The target is a DNA-binding XRE family transcriptional regulator from Deinococcus.

Target sequence: MDNHIRRLRTARQWTQADLAAELDVSRQTVNALETGKYDPSLPLAFRIARLFGRTIEEIFTDPDRPRESTAPAPPVKEPGYDHQTRVATALNELDILRELGEQGWELSGVELGELSFRRAASLPDAPPRWLYQRLSGALSVGQRNELLQQGWTPVDGSPGAVHYFKRPLP

Starting minibinder: NSYFTKEERKILRILRRIAEYLLKKLAEKNPIAKELSKYFSDDMSAERYIRGVLWVISLVLQQ

Structure prediction before any mutation:
Amino acid sequence: MDNHIRRLRTARQWTQADLAAELDVSRQTVNALETGKYDPSLPLAFRIARLFGRTIEEIFTDPDRPRESTAPAPPVKEPGYDHQTRVATALNELDILRELGEQGWELSGVELGELSFRRAASLPDAPPRWLYQRLSGALSVGQRNELLQQGWTPVDGSPGAVHYFKRPLP
Amino acid sequence: NSYFTKEERKILRILRRIAEYLLKKLAEKNPIAKELSKYFSDDMSAERYIRGVLWVISLVLQQ
């Protein structure tokens, strides 16, 4: 279960052992909580919420429901940008990249099957457009350097066997 | 993106187990799938895991 426990702990400059002592659990339990591998019991979740002065929903992400009632939400703040995501298969992914690139959407992140885009919210007269490539298989240092010299930038989150590159159109 | 009911979450857990099996079998036979399997983890949501496996399947089918 995704959560913010590590962030909240480190903001207080606590070790995992410090948090474990505060919650009366083992360090292994704190590590499992922070990595999302352990779903806490409801009583433990309430103790965590009280400890950090937050609601359960502020600390734990419900994968089944959008987070709507929590305030203040931790905002994803990218001022000056619009954001969108697209779900894709490998079959239609390049068509989506081409379509959105022509509309000025910059690919900012990739998870297998999910593409994350951003675009400047201010509207320049000639908005930048984006070209994309996807390369499968091993990519040598020499091949990568050639792409970089041609103006291609690797996209954050590309897995090691599939490489995504972006380049602005002049 | 969407939220899920209690029954839908139960179905997603079943589908995740199936997706884990399929990814394992693909990775045994396809080197790209084997490398991509390293980017799947126990702490992913079922939705993200299943979507990722479907993406890997679709890549393998293109080859």

All structures and binding outcomes here are computed predictions, untested by experiment.

## Variant 1: Y39V/Q62L

How does Y39V/Q62L change affinity for the target?

Result: It is predicted to rise, and this becomes the working design.

On the binder's third helix, Q62 hydrogen-bonded to target R134 and the A90 backbone. Leucine gives up those bonds but packs against target A90 and L91, a nonpolar patch that plausibly suits it. On the second helix, V39 loses tyrosine's bond to the target's G160 backbone and only grazes L112 and P159. The pose shifts, and neither swap can claim the gain alone.

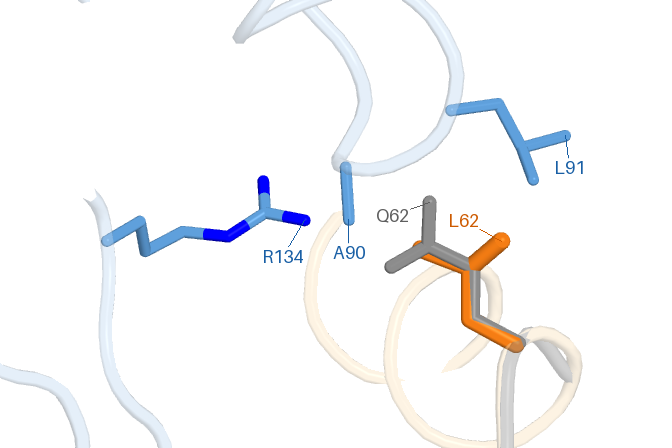
Q62L beside target A90, L91 and R134, with the old side chain gray, the new one orange and target residues blue. Only one of the repeated predictions is pictured each time, with dashes for its possible hydrogen bonds; a bond that most other predictions lack is treated as absent in the text.

## Variant 2: I14E/V39Y/S58T/L62Q

What happens to binding if we go with I14E/V39Y/S58T/L62Q?

Result: Predicted binding gets much weaker.

No reliable pose emerges, so there are no new contacts to read. Two swaps simply restore starting residues, and S58T adds only a methyl group. Binder I14 had no steady target contact, so a charge there may disturb the binder's own fold.

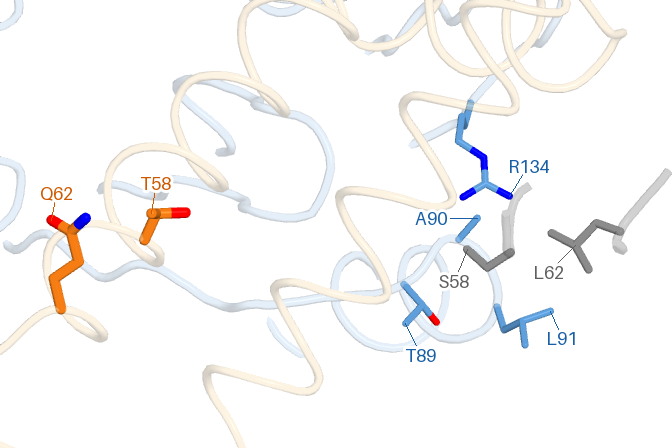
S58T and L62Q overlaid on the earlier pose, near target T89, A90, L91 and R134.

## Variant 3: L36I/F40A/D42A/S58A

Assume L36I/F40A/D42A/S58A were introduced. Is binding predicted to drop?

Result: Yes, sharply.

Binder L36 lay against target P159, A161 and V162, whereas isoleucine meets L112 instead. F40A removes the ring that covered L112, and S58A removes a hydrogen bond to the target's A90 backbone. Position 42 stays out of contact. Lost nonpolar packing is a likely contributor.

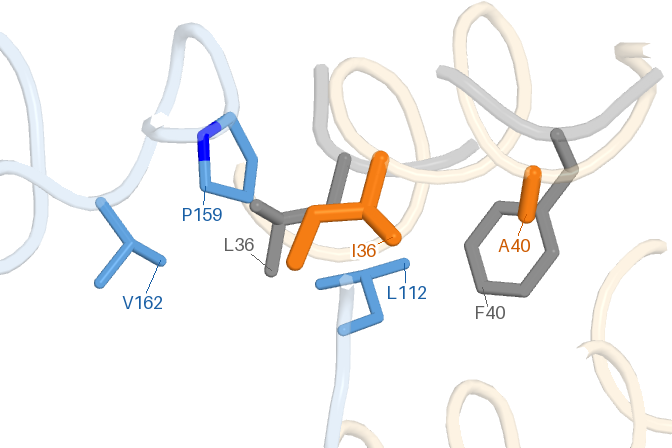
L36I and F40A near target L112, P159 and V162.

## Variant 4: D43Q/G52M/W55F/S58Q

How does D43Q/G52M/W55F/S58Q change affinity?

Result: It probably stays about the same, so the working design stands.

Binder W55 nestles among target T89, A90, E93, L112, G113 and V162. Phenylalanine keeps most of that packing and adds A88, but loses V162 and the hydrogen bond to E93. M52 leans on target L112, perhaps compensating. Q58 preserves the bond to the target's A90 backbone, and Q43 just brushes target Y38.

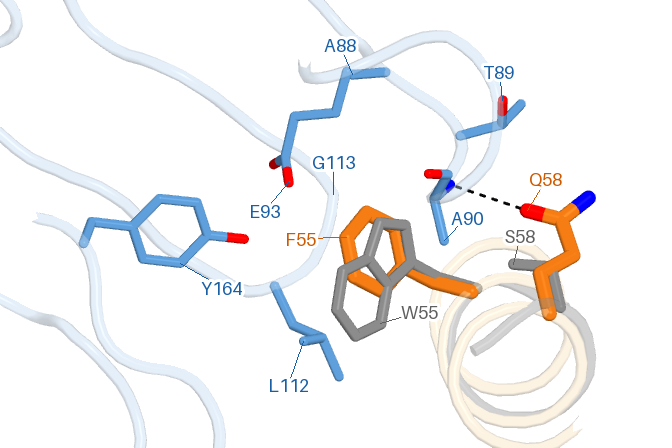
W55F and S58Q among target A88, T89, A90, E93, L112, G113 and Y164.

## Variant 5: V39Y/A46D/R48K/W55Y

What happens if we go with V39Y/A46D/R48K/W55Y?

Result: Very little; predicted binding is roughly unchanged.

Binder Y55 keeps an aromatic ring in place and hydrogen-bonds to target E93 and Y164. K48 retains the salt bridge to target E111, while D46 makes no steady contact. Y39 regains its bond to the target's G160 backbone with no net effect, hinting that L62 mattered more in variant 1.

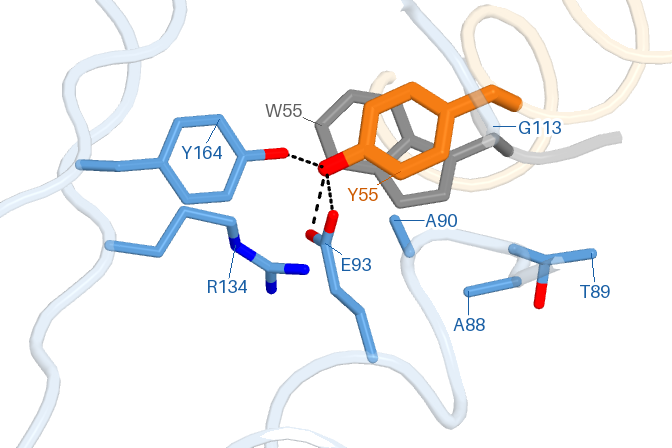
W55Y with target A88, T89, A90, E93, G113, R134 and Y164.

## Variant 6: E20R/R48K

Suppose we introduce E20R/R48K. Is binding predicted to drop?

Result: No, it is predicted to stay level.

Position 20, on the binder's first helix, has no steady target contact with either charge. K48 pairs with target E114 as well as E111, but either positive side chain seems adequate for this acidic patch.

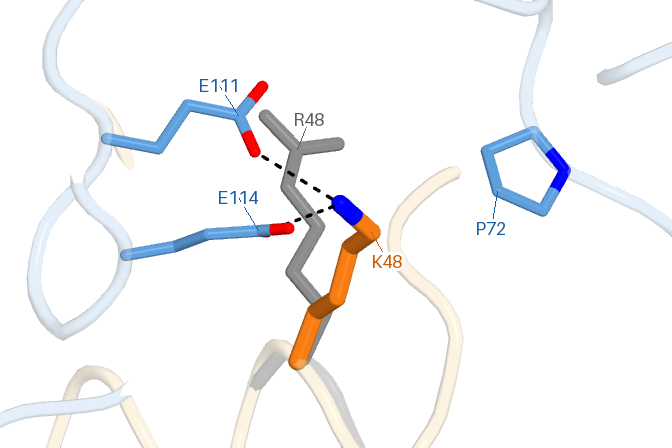
R48K near target P72, E111 and E114.

## Variant 7: V39N/R48K

How does V39N/R48K change affinity?

Result: It probably leaves it unchanged.

Binder N39 rests on target P159, which valine only skimmed, and K48 again pairs with target E111. Position 39 appears to tolerate quite different uncharged side chains.

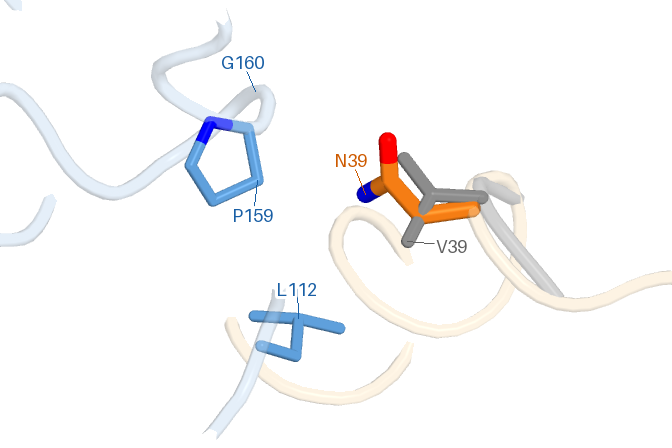
V39N beside target L112, P159 and G160.

## Variant 8: E20R/V39N/R48K/S58T

What happens if we go with E20R/V39N/R48K/S58T?

Result: Predicted binding improves, and all four swaps enter the working design.

Threonine keeps serine's hydrogen bond to the target's A90 backbone and extends its packing from A90 and L91 to T89. In the shifted pose, binder L54 also meets T89 and N39 settles on target L112. K48 holds target E111, while R20 stays clear.

The other three swaps were neutral in variants 6 and 7, which points toward S58T and its extra methyl. It is never tested alone, though, and it did not rescue variant 2.

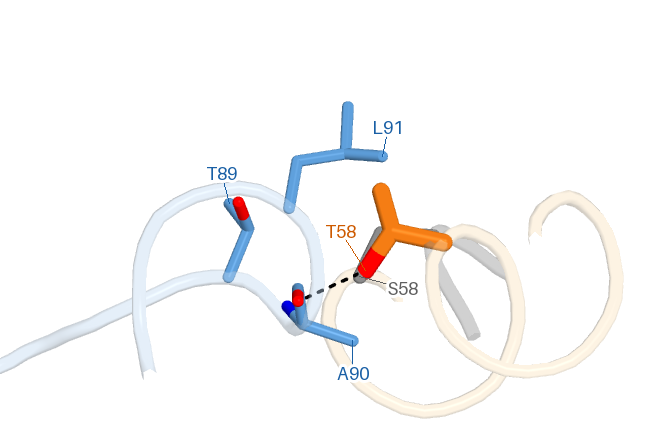
S58T against target T89, A90 and L91.

## Variant 9: G52F/L54H/L59Y/Q63T

Assume G52F/L54H/L59Y/Q63T were introduced. Is binding predicted to drop?

Result: Yes, by a large margin.

There are new contacts: F52 with target L112, Y59 with S136 through a hydrogen bond, and T63 with A90 and L91. But H54 nearly lets go of target T89, and binder N39 and F40 both leave L112. The added bulk may push the second helix and following loop out of place.

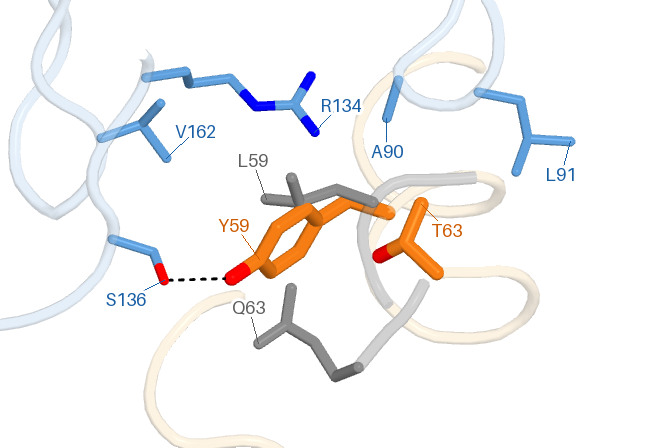
L59Y and Q63T near target A90, L91, R134, S136 and V162.

## Variant 10: R13Y/L62K

How does R13Y/L62K change affinity?

Result: It probably lowers it.

Binder position 13 makes no steady target contact either way. K62 keeps target L91 but loses A90. A positive charge may be a poor fit for this nonpolar patch, especially with target R134 nearby.

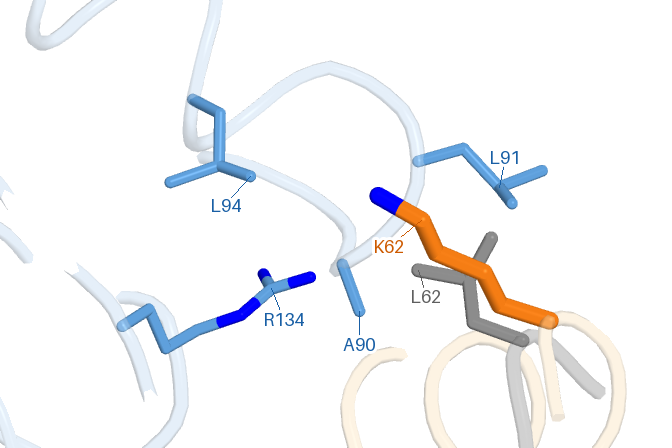
L62K near target A90, L91, L94 and R134.

## Variant 11: I32D/N39E

What happens if we go with I32D/N39E?

Result: Binding is expected to weaken.

Binder D32 still touches target A161, and E39 reaches P159 as well as L112. The contacts survive, but both new carboxylates face nonpolar groups with no salt bridge to offset the likely cost of shedding water.

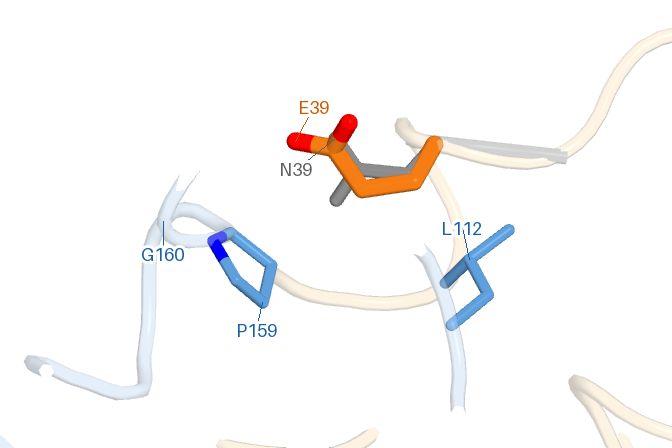
N39E beside target L112, P159 and G160.

## Variant 12: N1S/E35V/F40W/L59D

Suppose we introduce N1S/E35V/F40W/L59D. Is binding predicted to drop?

Result: Yes, steeply.

W40 loses phenylalanine's contact with target L112, and charged D59 hardly reaches target A90, where leucine packed. V35 keeps target A161 but not G160, and S1 only grazes target R50. Binder L36 also slips off target P159 and V162, so the damage seems widespread.

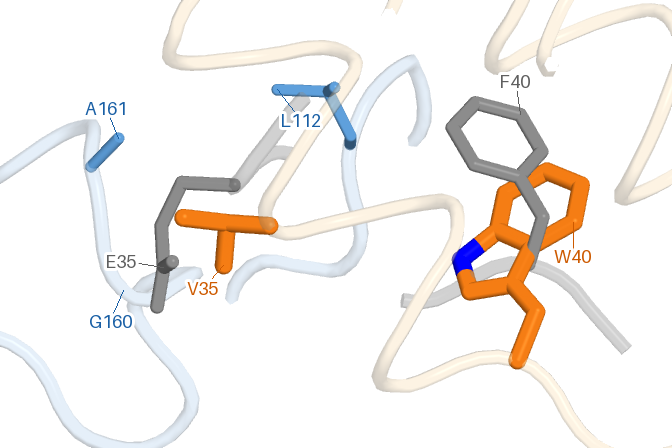
E35V and F40W near target L112, G160 and A161.

## Variant 13: F40I/D43V

How does F40I/D43V change affinity?

Result: It probably goes down.

Both swaps lie in the loop between the binder's second and third helices. I40 still packs on target L112, though binder N39 loses it, and position 43 stays out of contact. The contacts explain little here; the loop's shape may depend on the original residues.

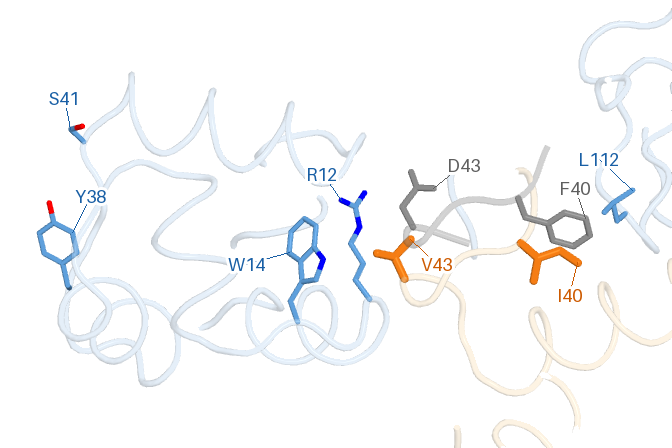
F40I and D43V with target R12, W14, Y38, S41 and L112.

## Variant 14: E35H/D43L

What happens if we go with E35H/D43L?

Result: Predicted binding gets weaker.

Where aspartate made no steady contact, L43 packs against target T29, L33 and Y38, and its backbone hydrogen-bonds to target S41. H35 keeps target A161 but loses G160. Reaching the new patch may pull the binder from a better fit at the main site.

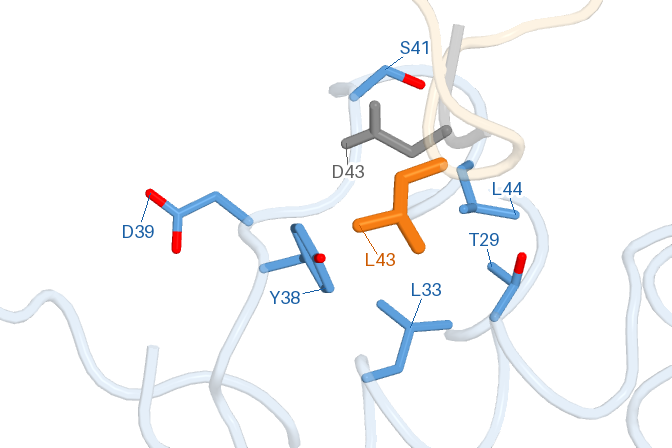
D43L among target T29, L33, Y38, D39, S41 and L44.

## Variant 15: N1M/L12K/L36F/T58G

Assume N1M/L12K/L36F/T58G were introduced. Is binding predicted to drop?

Result: Yes, and heavily.

F36 adds target L112 and A161 to leucine's contacts, K12 forms a salt bridge with target D24, and M1 stays clear. Glycine, however, gives up threonine's packing and its bond to the target's A90 backbone, and binder L54 leaves target T89. Glycine also tends to destabilize helices, making T58G a plausible culprit.

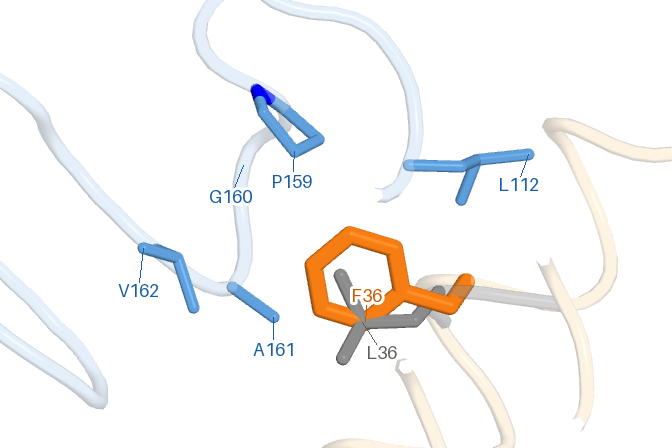
L36F with target L112, P159, G160, A161 and V162.

## Variant 16: E35D/Q63F

How does E35D/Q63F change affinity?

Result: It is predicted to fall.

The shorter D35 trades packing on target G160 for a hydrogen bond to the A161 backbone. At the binder's tip, F63 rests on target S136, which glutamine only brushed. These contacts don't clearly explain the decline, although every replacement of E35 has lost G160.

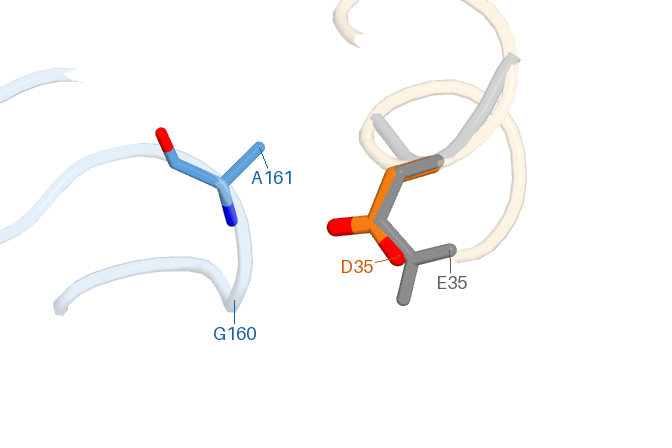
E35D beside target G160 and A161.

## Variant 17: L54T/T58M

What happens if we go with L54T/T58M?

Result: Predicted binding gets much weaker.

T54 loses leucine's contact with target T89. M58 still packs on target T89 and L91, but loses A90 and cannot make threonine's hydrogen bond. Together the swaps probably loosen the third helix's hold on this target loop.

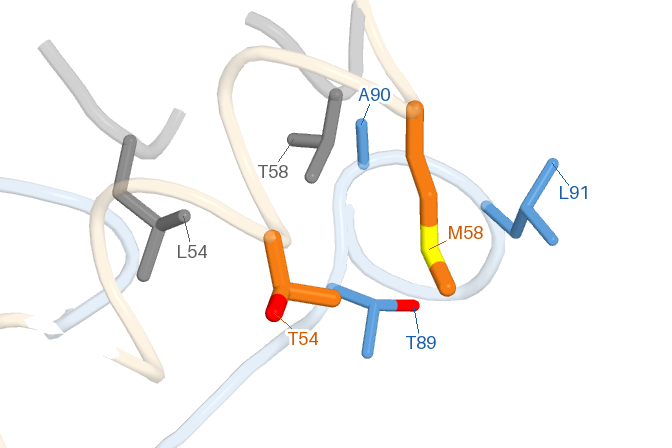
L54T and T58M near target T89, A90 and L91.

## What this target wants

The best design is variant 8, carrying E20R/Y39N/R48K/S58T/Q62L relative to the start. It is predicted to bind far better than the starting design, with a confidently modelled interface.

Final sequence: NSYFTKEERKILRILRRIARYLLKKLAEKNPIAKELSKNFSDDMSAEKYIRGVLWVITLVLLQ

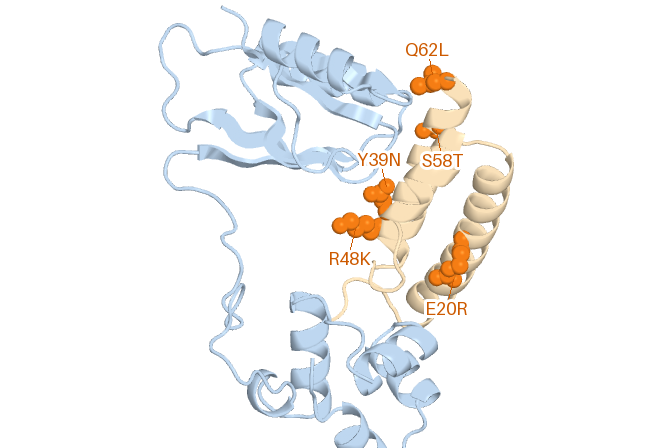
The final complex, with the target pale blue, the binder pale orange and side chains changed from the start as orange spheres.

The predictions favor a third helix fitted closely to the target's T89–L91 loop. That means leucines at binder positions 54, 59 and 62, and threonine at 58 to pack while hydrogen-bonding to the A90 backbone. Position 55 suits an aromatic ring: tryptophan bonds to target E93, and tyrosine and phenylalanine were tolerated alongside other swaps. Binder R51 rests on target V87, and either lysine or arginine at 48 pairs with target E111.

Along the second helix and its loop, the predictions favor keeping I32, E35 and L36 against the target's P159–V162 stretch, F40 on target L112, and an uncharged residue at 39.

Most swaps came in groups, so the cautions are inferences. The predictions disfavor new charges at binder positions 32, 39, 59 and 62, losing the hydrogen bond at 58, replacing F40, and putting aliphatic residues at 43. Extra contacts elsewhere did not make up for disturbing the main site.